# A minibinder against a Streptomyces YwqJ-related putative deaminase

The target was a YwqJ-related putative deaminase from Streptomyces.

Target sequence: MSERWEGMLIPGTASSLLVQGKVVSHTNLSGDGTPNLHPAVRSYFEGVPERLREPFLGYCAESALVSDQLWALDAERPGRPPITLQEAVPHFRGAAMMSKMIREHGDPDHGQPTDPCPACQGLLDRLGITFIGRDDT

Starting binder: SPMMDIKKQILAGEEDLEFIAIFEQLAAEHQKIFDKITSPRERLDLVLSFQIFLVDYKQEYKKEKAANQ

Predicted starting complex, target first:
């Protein structure tokens, strides 16, 4: 078994996000198994052509981090409709994200840099978040 | 404080006091290192490295605990 989350067939990932001078992090191994995606993220993913969707769309650490930020922004805006991606762009100005693989101890991939899936990369691009990927080239 | 936030995530629902105390100490030590770093890339990397380390440590701790049953 190559996955850390029982019952899930996705590679383990941890991601960190620098936003508004703070660093936050998340894994796709959280305990609930089903992420509470912010409506703006969910709506964005619903617009991704099905041929471009990975089977685990919406379960990645990258989308969880973005979703958490949007929920936090809504908490600062009581009585207003859920924030849109367009409205959130200024919040992510200058933001950067990094991701690393989580594998079994001793696996040479464990702790190595990785890139987001295409849908999550599109979400990051939409928000202007710089992804720091495998830049050994 | 990102290291304290990671600690809270890892310890959610945990009642083993020795385990909790270890993670409290590790988070405090890593937070001191984080506070001295100014490079955005290094800050992102340290947070990820710590999170991955704690995921591994928790898994090994739980395996050892179960094996001693």

All structures and effects described here are a model's predictions, plausible but untested by experiment.

## 1. Ser49 to Asn, Gln59 to Arg

Mutating the binder's Ser49 to Asn and Gln59 to Arg, both in helix 3, was predicted to improve binding. Asn49 kept the serine's hydrogen bond to target Lys100. Gln59 had made no lasting contact, whereas the longer arginine reached the backbone of target Arg103, and that added hydrogen bond may explain the gain. This mutant became the template for further mutations.

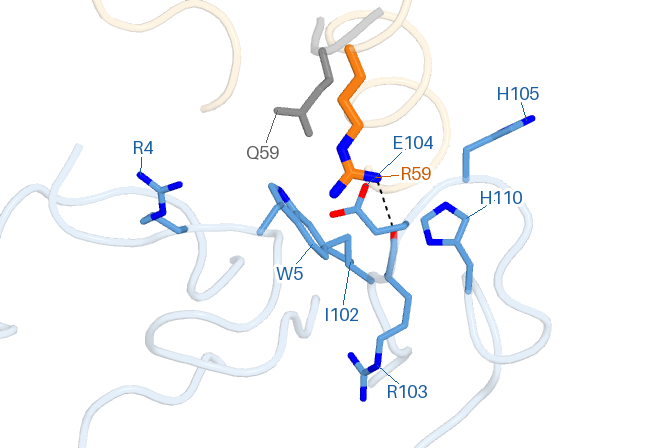
Gln59 to Arg near target Arg103 and Glu104, with the old side chain gray, the new one orange and target residues blue. The close-ups each come from a single predicted structure, whose polar contacts are dashed; the text counts only contacts that most of the models share.

## 2. Leu44 to Pro, Ile52 to Lys

Leu44 to Pro with Ile52 to Lys made the design far less likely to bind, by the model. Leu44 had nestled against target Ser16, Leu17, Leu18, Ala96 and Met98, and Ile52 against Lys100, His110 and Gly111. The mutant could not be placed reliably. Proline probably distorted helix 3, and the new lysine may have been repelled by target Lys100.

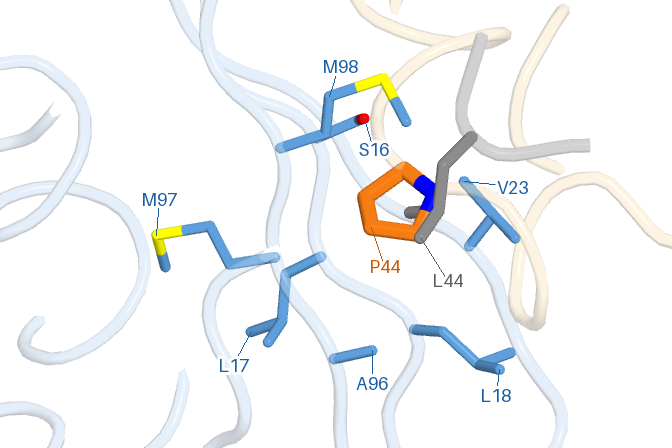
Leu44 to Pro, laid onto the template's pose, near target Ser16, Leu18 and Met98.

## 3. Leu44 to Val, Asp45 to Ala

Changing Leu44 to Val and Asp45 to Ala was predicted to impair binding severely. Valine kept the backbone hydrogen bond to target Ser16 but fell short of Leu17 and Ala96. Alanine still touched target Met98 but lost the salt bridge to Lys100. Either loss could have been responsible.

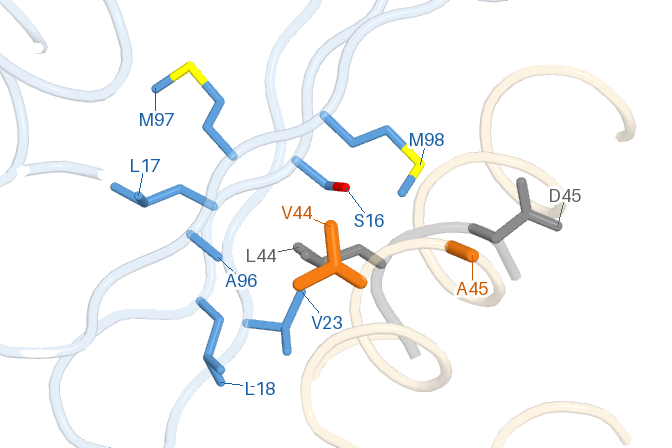
Leu44 to Val and Asp45 to Ala beside target Leu17, Ala96 and Met98.

## 4. Phe34 to Val, Ile52 to Phe

Phe34 to Val, in helix 2, and Ile52 to Phe were together predicted to be very harmful. Val34 no longer reached target Val23. Phe52 added contacts with target Ala14, Met101 and Ile102, but the binder's Asp56 lost its hydrogen bond and packing with target His110. The ring may have gained its surface at a neighbor's expense.

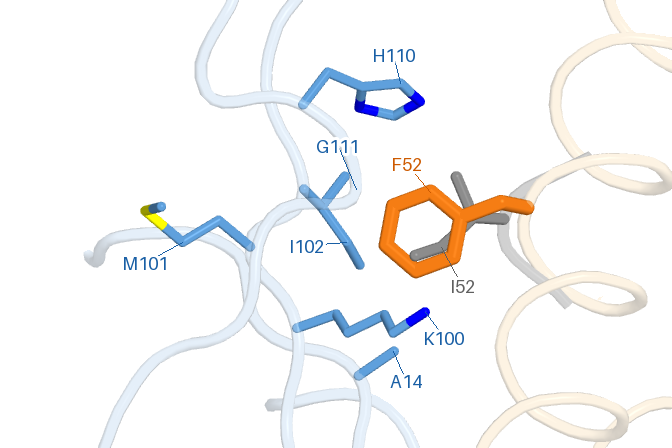
Ile52 to Phe among target Lys100, Ile102 and His110.

## 5. Ile52 to Tyr, Arg59 to Asp

With Ile52 to Tyr and Arg59 to Asp, the model found binding much less likely and gave no trustworthy complex. Tyrosine may have fitted poorly where isoleucine met target His110 and Gly111, and an aspartate side chain could not donate arginine's hydrogen bond to the target's Arg103 backbone.

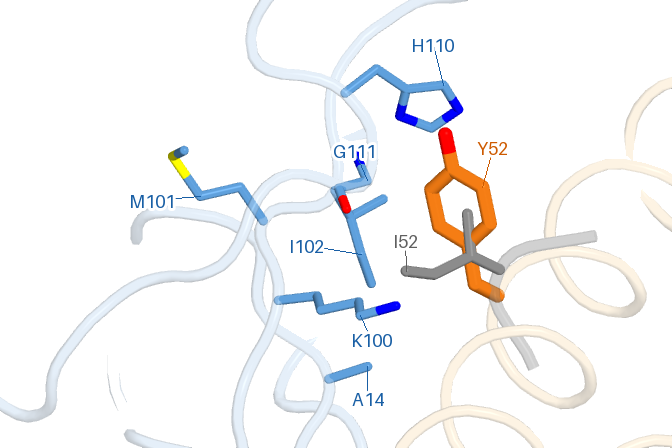
Ile52 to Tyr near target Lys100, His110 and Gly111.

## 6. Leu48 to His, Val55 to Pro

Leu48 to His plus Val55 to Pro was predicted to impair binding greatly, and the binder's position became uncertain. Histidine put a polar ring where leucine had lain across the target strands carrying Ala14 and Met98. Val55 had only grazed target Ile102, so any harm from proline more likely came from disrupting helix 3.

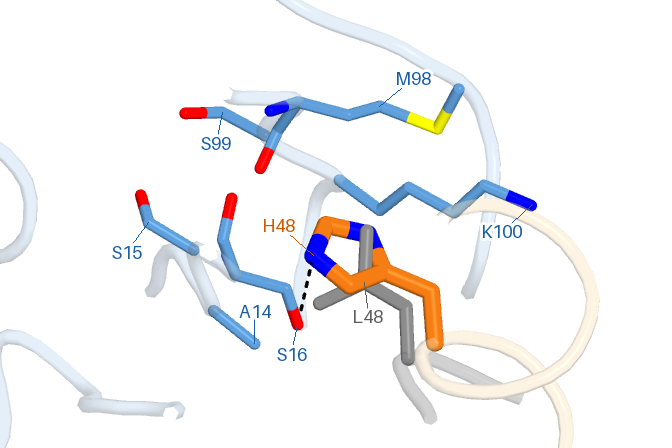
Leu48 to His near target Ala14, Ser16 and Met98.

## 7. Leu48 to Ala, Lys63 to Arg

Leu48 to Ala with Lys63 to Arg was predicted to be helpful, and both entered the template. Of leucine's broad footprint, alanine kept only target Lys100, and neither residue at 63 held on to the target. Elsewhere, the binder's Ile6, Asn49 and Gln51 gained packing against target Ser25, Lys100 and Ala14, respectively, although Gln51 lost its hydrogen bond to Ser25. Perhaps the smaller side chain let its neighbors settle closer.

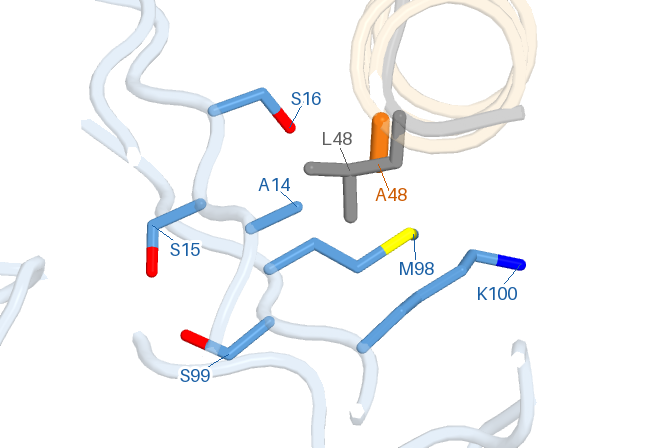
Leu48 to Ala facing target Ala14, Met98 and Lys100.

## 8. Gln51 to Asn, Ile52 to Trp

The mutant carrying Gln51 to Asn and Ile52 to Trp was less likely to bind, by the model. Asn51 traded a hydrogen bond to the target's Ser15 backbone for one to Ser25. Trp52 hydrogen-bonded to target Met101 and His110, and new polar contacts formed farther along helix 3. However, the binder's Asn49 let go of target Lys100, and Val55 of target Leu29, suggesting a shifted helix.

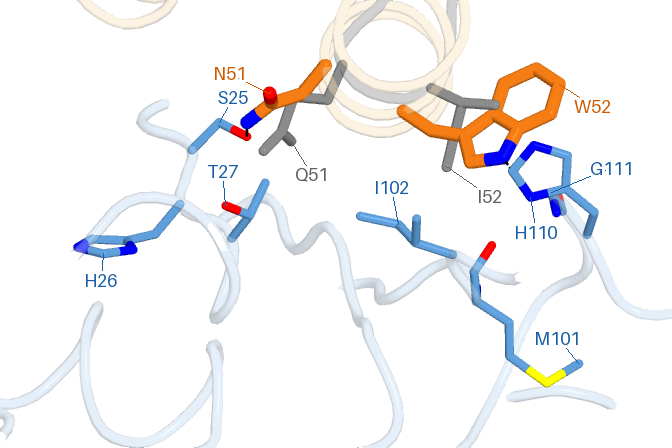
Ile52 to Trp and Gln51 to Asn near target Ser25, Met101 and His110.

## 9. Arg41 to Gln, Ile52 to Lys

Arg41 to Gln combined with Ile52 to Lys was predicted to be very harmful, leaving no dependable pose. Arg41, early in helix 3, had rested on target Ile132. As in mutant 2, a lysine replaced a hydrophobic residue beside target Lys100, which made it the likelier cause, though it was never tested alone.

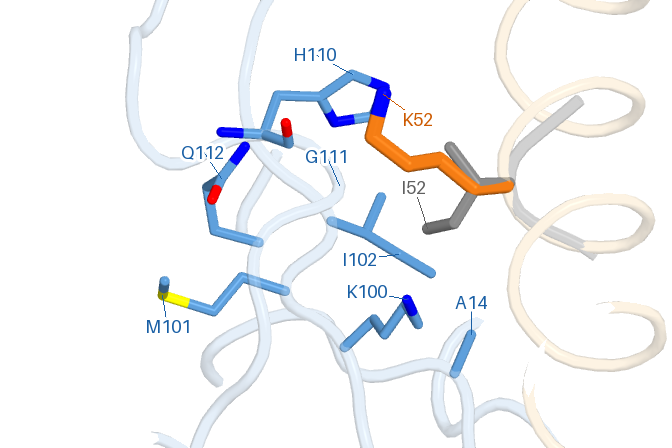
Ile52 to Lys, laid onto the template's pose, near target Lys100 and His110.

## 10. Ile6 to Val, Phe19 to Leu

Ile6 to Val in helix 1 and Phe19 to Leu in helix 2 made binding more likely, by the model, and were carried forward. Valine only brushed target Ser25, where isoleucine had packed, and the binder's Gln9 lost its hydrogen bond to that serine's backbone. Position 19 had no stable target contact either way. The contacts did not explain this gain.

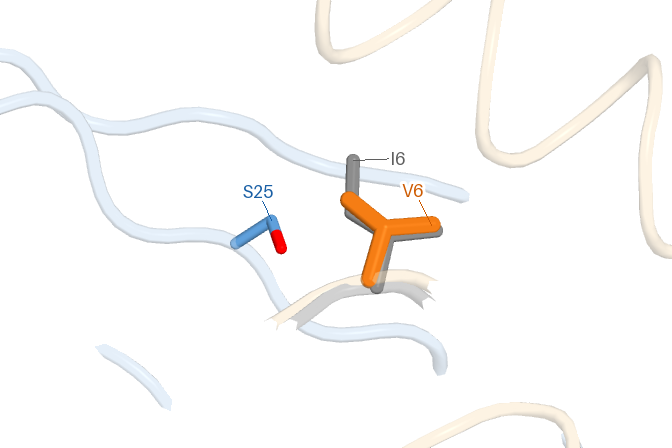
Ile6 to Val beside target Ser25.

## 11. Phe34 to Ile, Arg43 to Glu

Mutating Phe34 to Ile and Arg43 to Glu was predicted to impair binding. Ile34 lost touch with target Val23, while Glu43 leaned on it more than arginine had. As in mutant 4, the missing aromatic ring may have mattered, but so might the charge reversal.

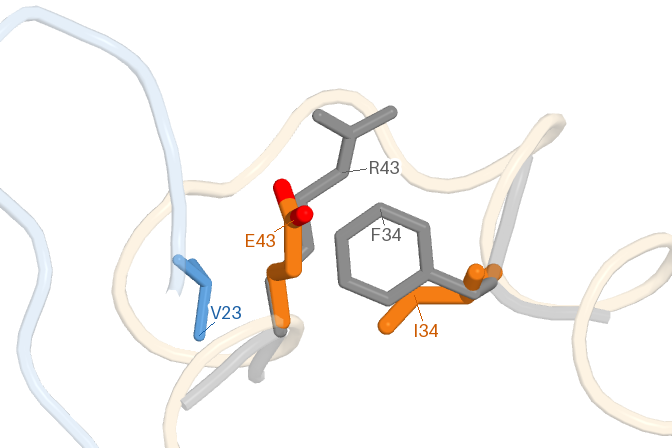
Arg43 to Glu and Phe34 to Ile around target Val23.

## 12. Arg43 to Gln, Asp45 to Glu

Arg43 to Gln with Asp45 to Glu was predicted to be harmless but no help, so the template stayed. Gln43 merely skimmed target Leu18 and Val23. Glu45 preserved the packing on target Met98 and the salt bridge to Lys100, suggesting that either acid could serve.

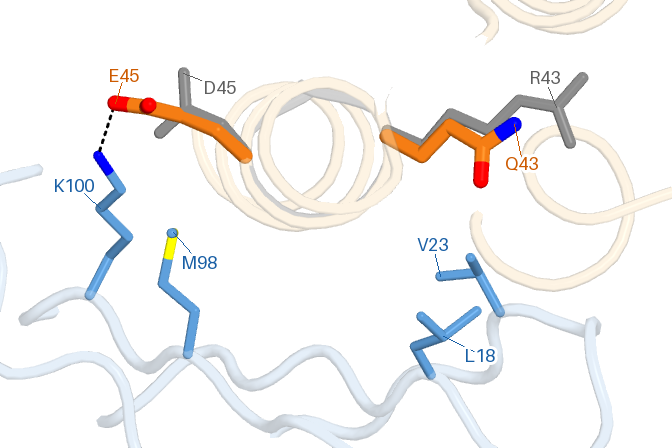
Asp45 to Glu and Arg43 to Gln near target Val23, Met98 and Lys100.

## 13. Asp45 to Glu, Asn49 to Asp

Pairing Asp45 to Glu with Asn49 to Asp left predicted binding about the same, and neither was kept. Both acids formed salt bridges with target Lys100. A second charge apparently offered that lysine little beyond what asparagine's hydrogen bond and packing had provided.

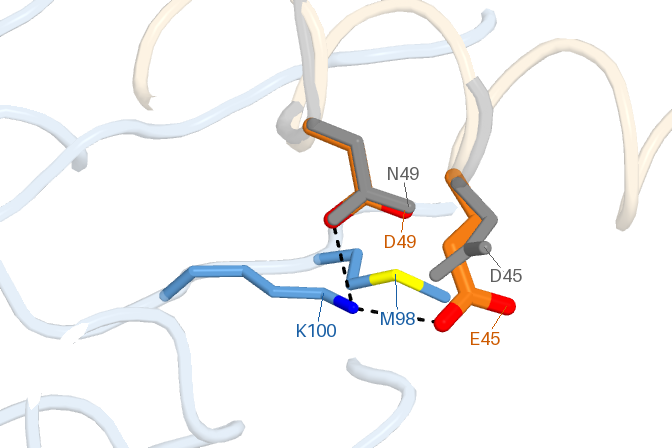
Asp45 to Glu and Asn49 to Asp beside target Met98 and Lys100.

## 14. Phe34 to Trp, Arg41 to Tyr

After Phe34 to Trp and Arg41 to Tyr, the design was about as likely to bind, by the model, and the template stood. Tryptophan maintained the aromatic contact with target Val23. Tyr41 kept target Ile132 and exchanged arginine's hydrogen bond to the Asp136 backbone for packing on Met98, seemingly an even trade.

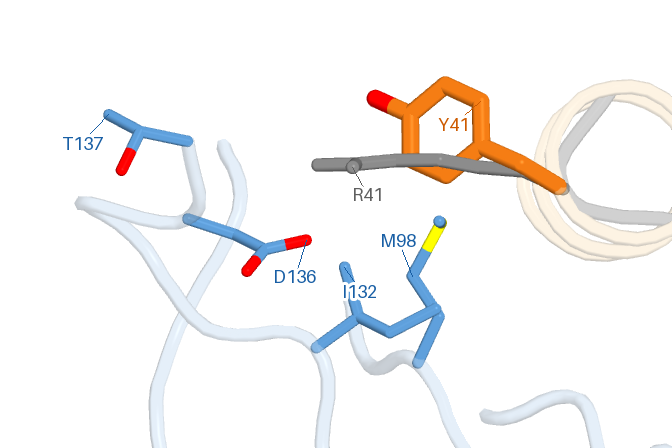
Arg41 to Tyr near target Met98, Ile132 and Asp136.

## 15. Val6 to Gln, Arg41 to His

Val6 to Gln with Arg41 to His was predicted to be harmful. Gln6 pressed against target Ser25, while His41 touched target Met98 and Ile132 and lost the bond to Asp136. Tyrosine had made the same exchange in a harmless mutant, so the larger residue at 6 or histidine's smaller, more polar ring may have been responsible.

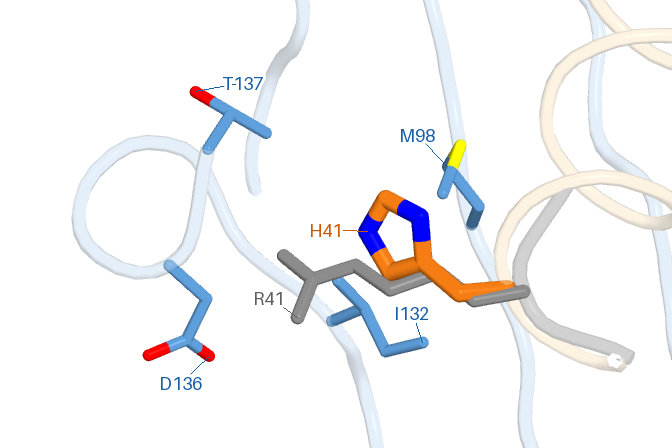
Arg41 to His near target Met98, Ile132 and Asp136.

## 16. Gln9 to Lys, Gln51 to Ile

Gln9 to Lys and Gln51 to Ile were together predicted to be neutral and were not adopted. Gln9 had hydrogen-bonded to target His26 and Thr27, and Gln51 to the backbone of Ser15 and His26. Lys9 instead lay against target Ser25 and His26, and Ile51 against Ala14 and Thr27. Packing seemed able to replace those polar bonds.

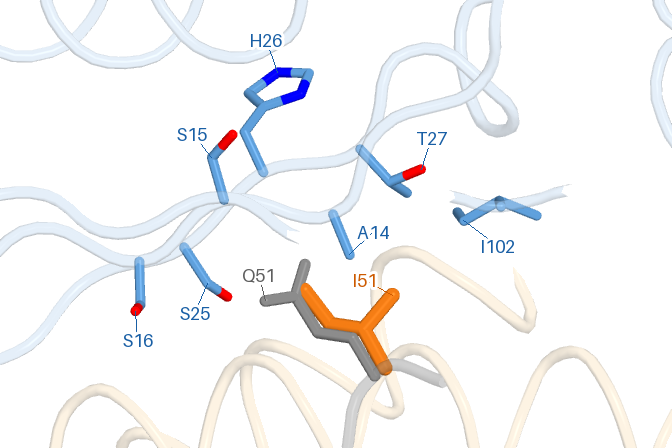
Gln51 to Ile among target Ala14, Ser15, His26 and Thr27.

## 17. Lys36 to Gly, Asn49 to Asp

Predicted binding hardly moved with Lys36 to Gly and Asn49 to Asp, and the template was retained. Position 36, in helix 2, had no persistent target partner before or after. Asp49 again turned the hydrogen bond with target Lys100 into a salt bridge without evident benefit.

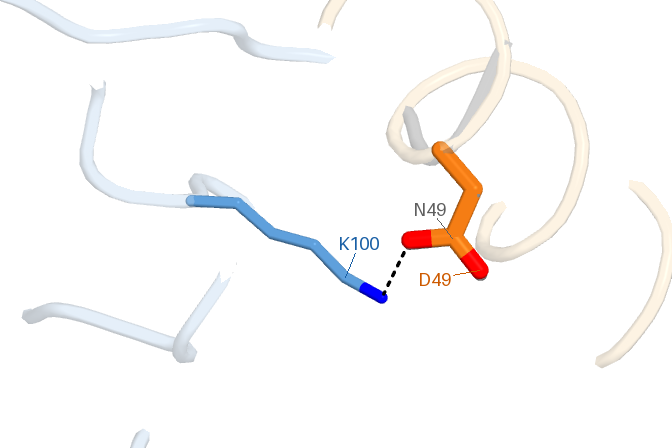
Asn49 to Asp beside target Lys100.

## 18. Val6 to Ile, Ala48 to Ile

Val6 to Ile with Ala48 to Ile was predicted to impair binding. Ile6 made only glancing contact with target Ser25. Ile48 recovered most of leucine's former footprint, but the binder's Asn49 lost its packing on target Lys100, and Gln9 lost its packing on target His26 and its bond to Thr27. Bulk at 48 may have held these neighbors away.

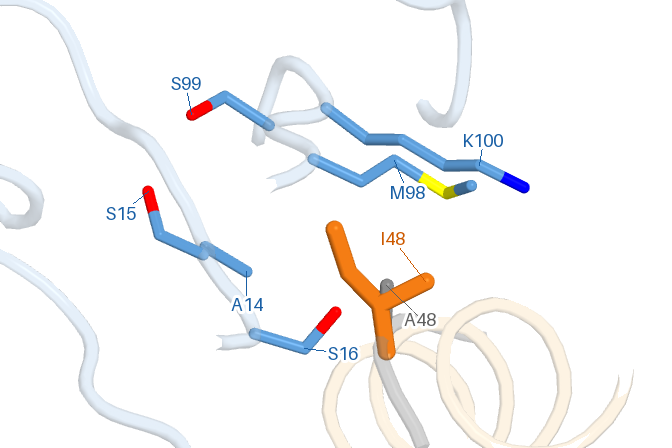
Ala48 to Ile facing target Ala14, Met98 and Lys100.

## The final design

Mutant 10 was the best overall and, by the model, far more likely to bind than the start. It carried Ile6 to Val, Phe19 to Leu, Leu48 to Ala, Ser49 to Asn, Gln59 to Arg and Lys63 to Arg.

Final binder: SPMMDVKKQILAGEEDLELIAIFEQLAAEHQKIFDKITSPRERLDLVANFQIFLVDYKREYKREKAANQ

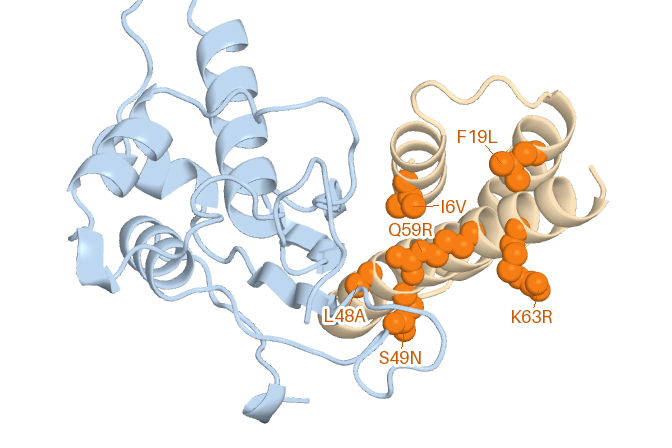
The final complex, with the target pale blue, the binder pale orange and side chains that differ from the start as orange spheres.

## What this target wants

Because the mutations came in pairs, preferences at single positions remain inferences. The predictions favored an unbroken helix 3 lying across the target's strands, with Leu44 on the largely hydrophobic patch around target Leu18 and Ala96, a small alanine at 48, and Ile52 against target Ile102, His110 and Gly111. They also favored an acid at 45 and Asn or Asp at 49 for target Lys100, with Asp56 bonded to target His110 and Arg59 reaching the backbone of target Arg103. Outside that helix, an aromatic ring at 34 over target Val23 and a valine at 6 fared best, while binder positions 9, 41, 43 and 51 tolerated some change.

The predictions argued against proline in helix 3, a shorter side chain at 44, bulk at 48, and lysine or an aromatic ring at 52. A larger side chain that touched more of the target often coincided with lost contacts for its neighbors.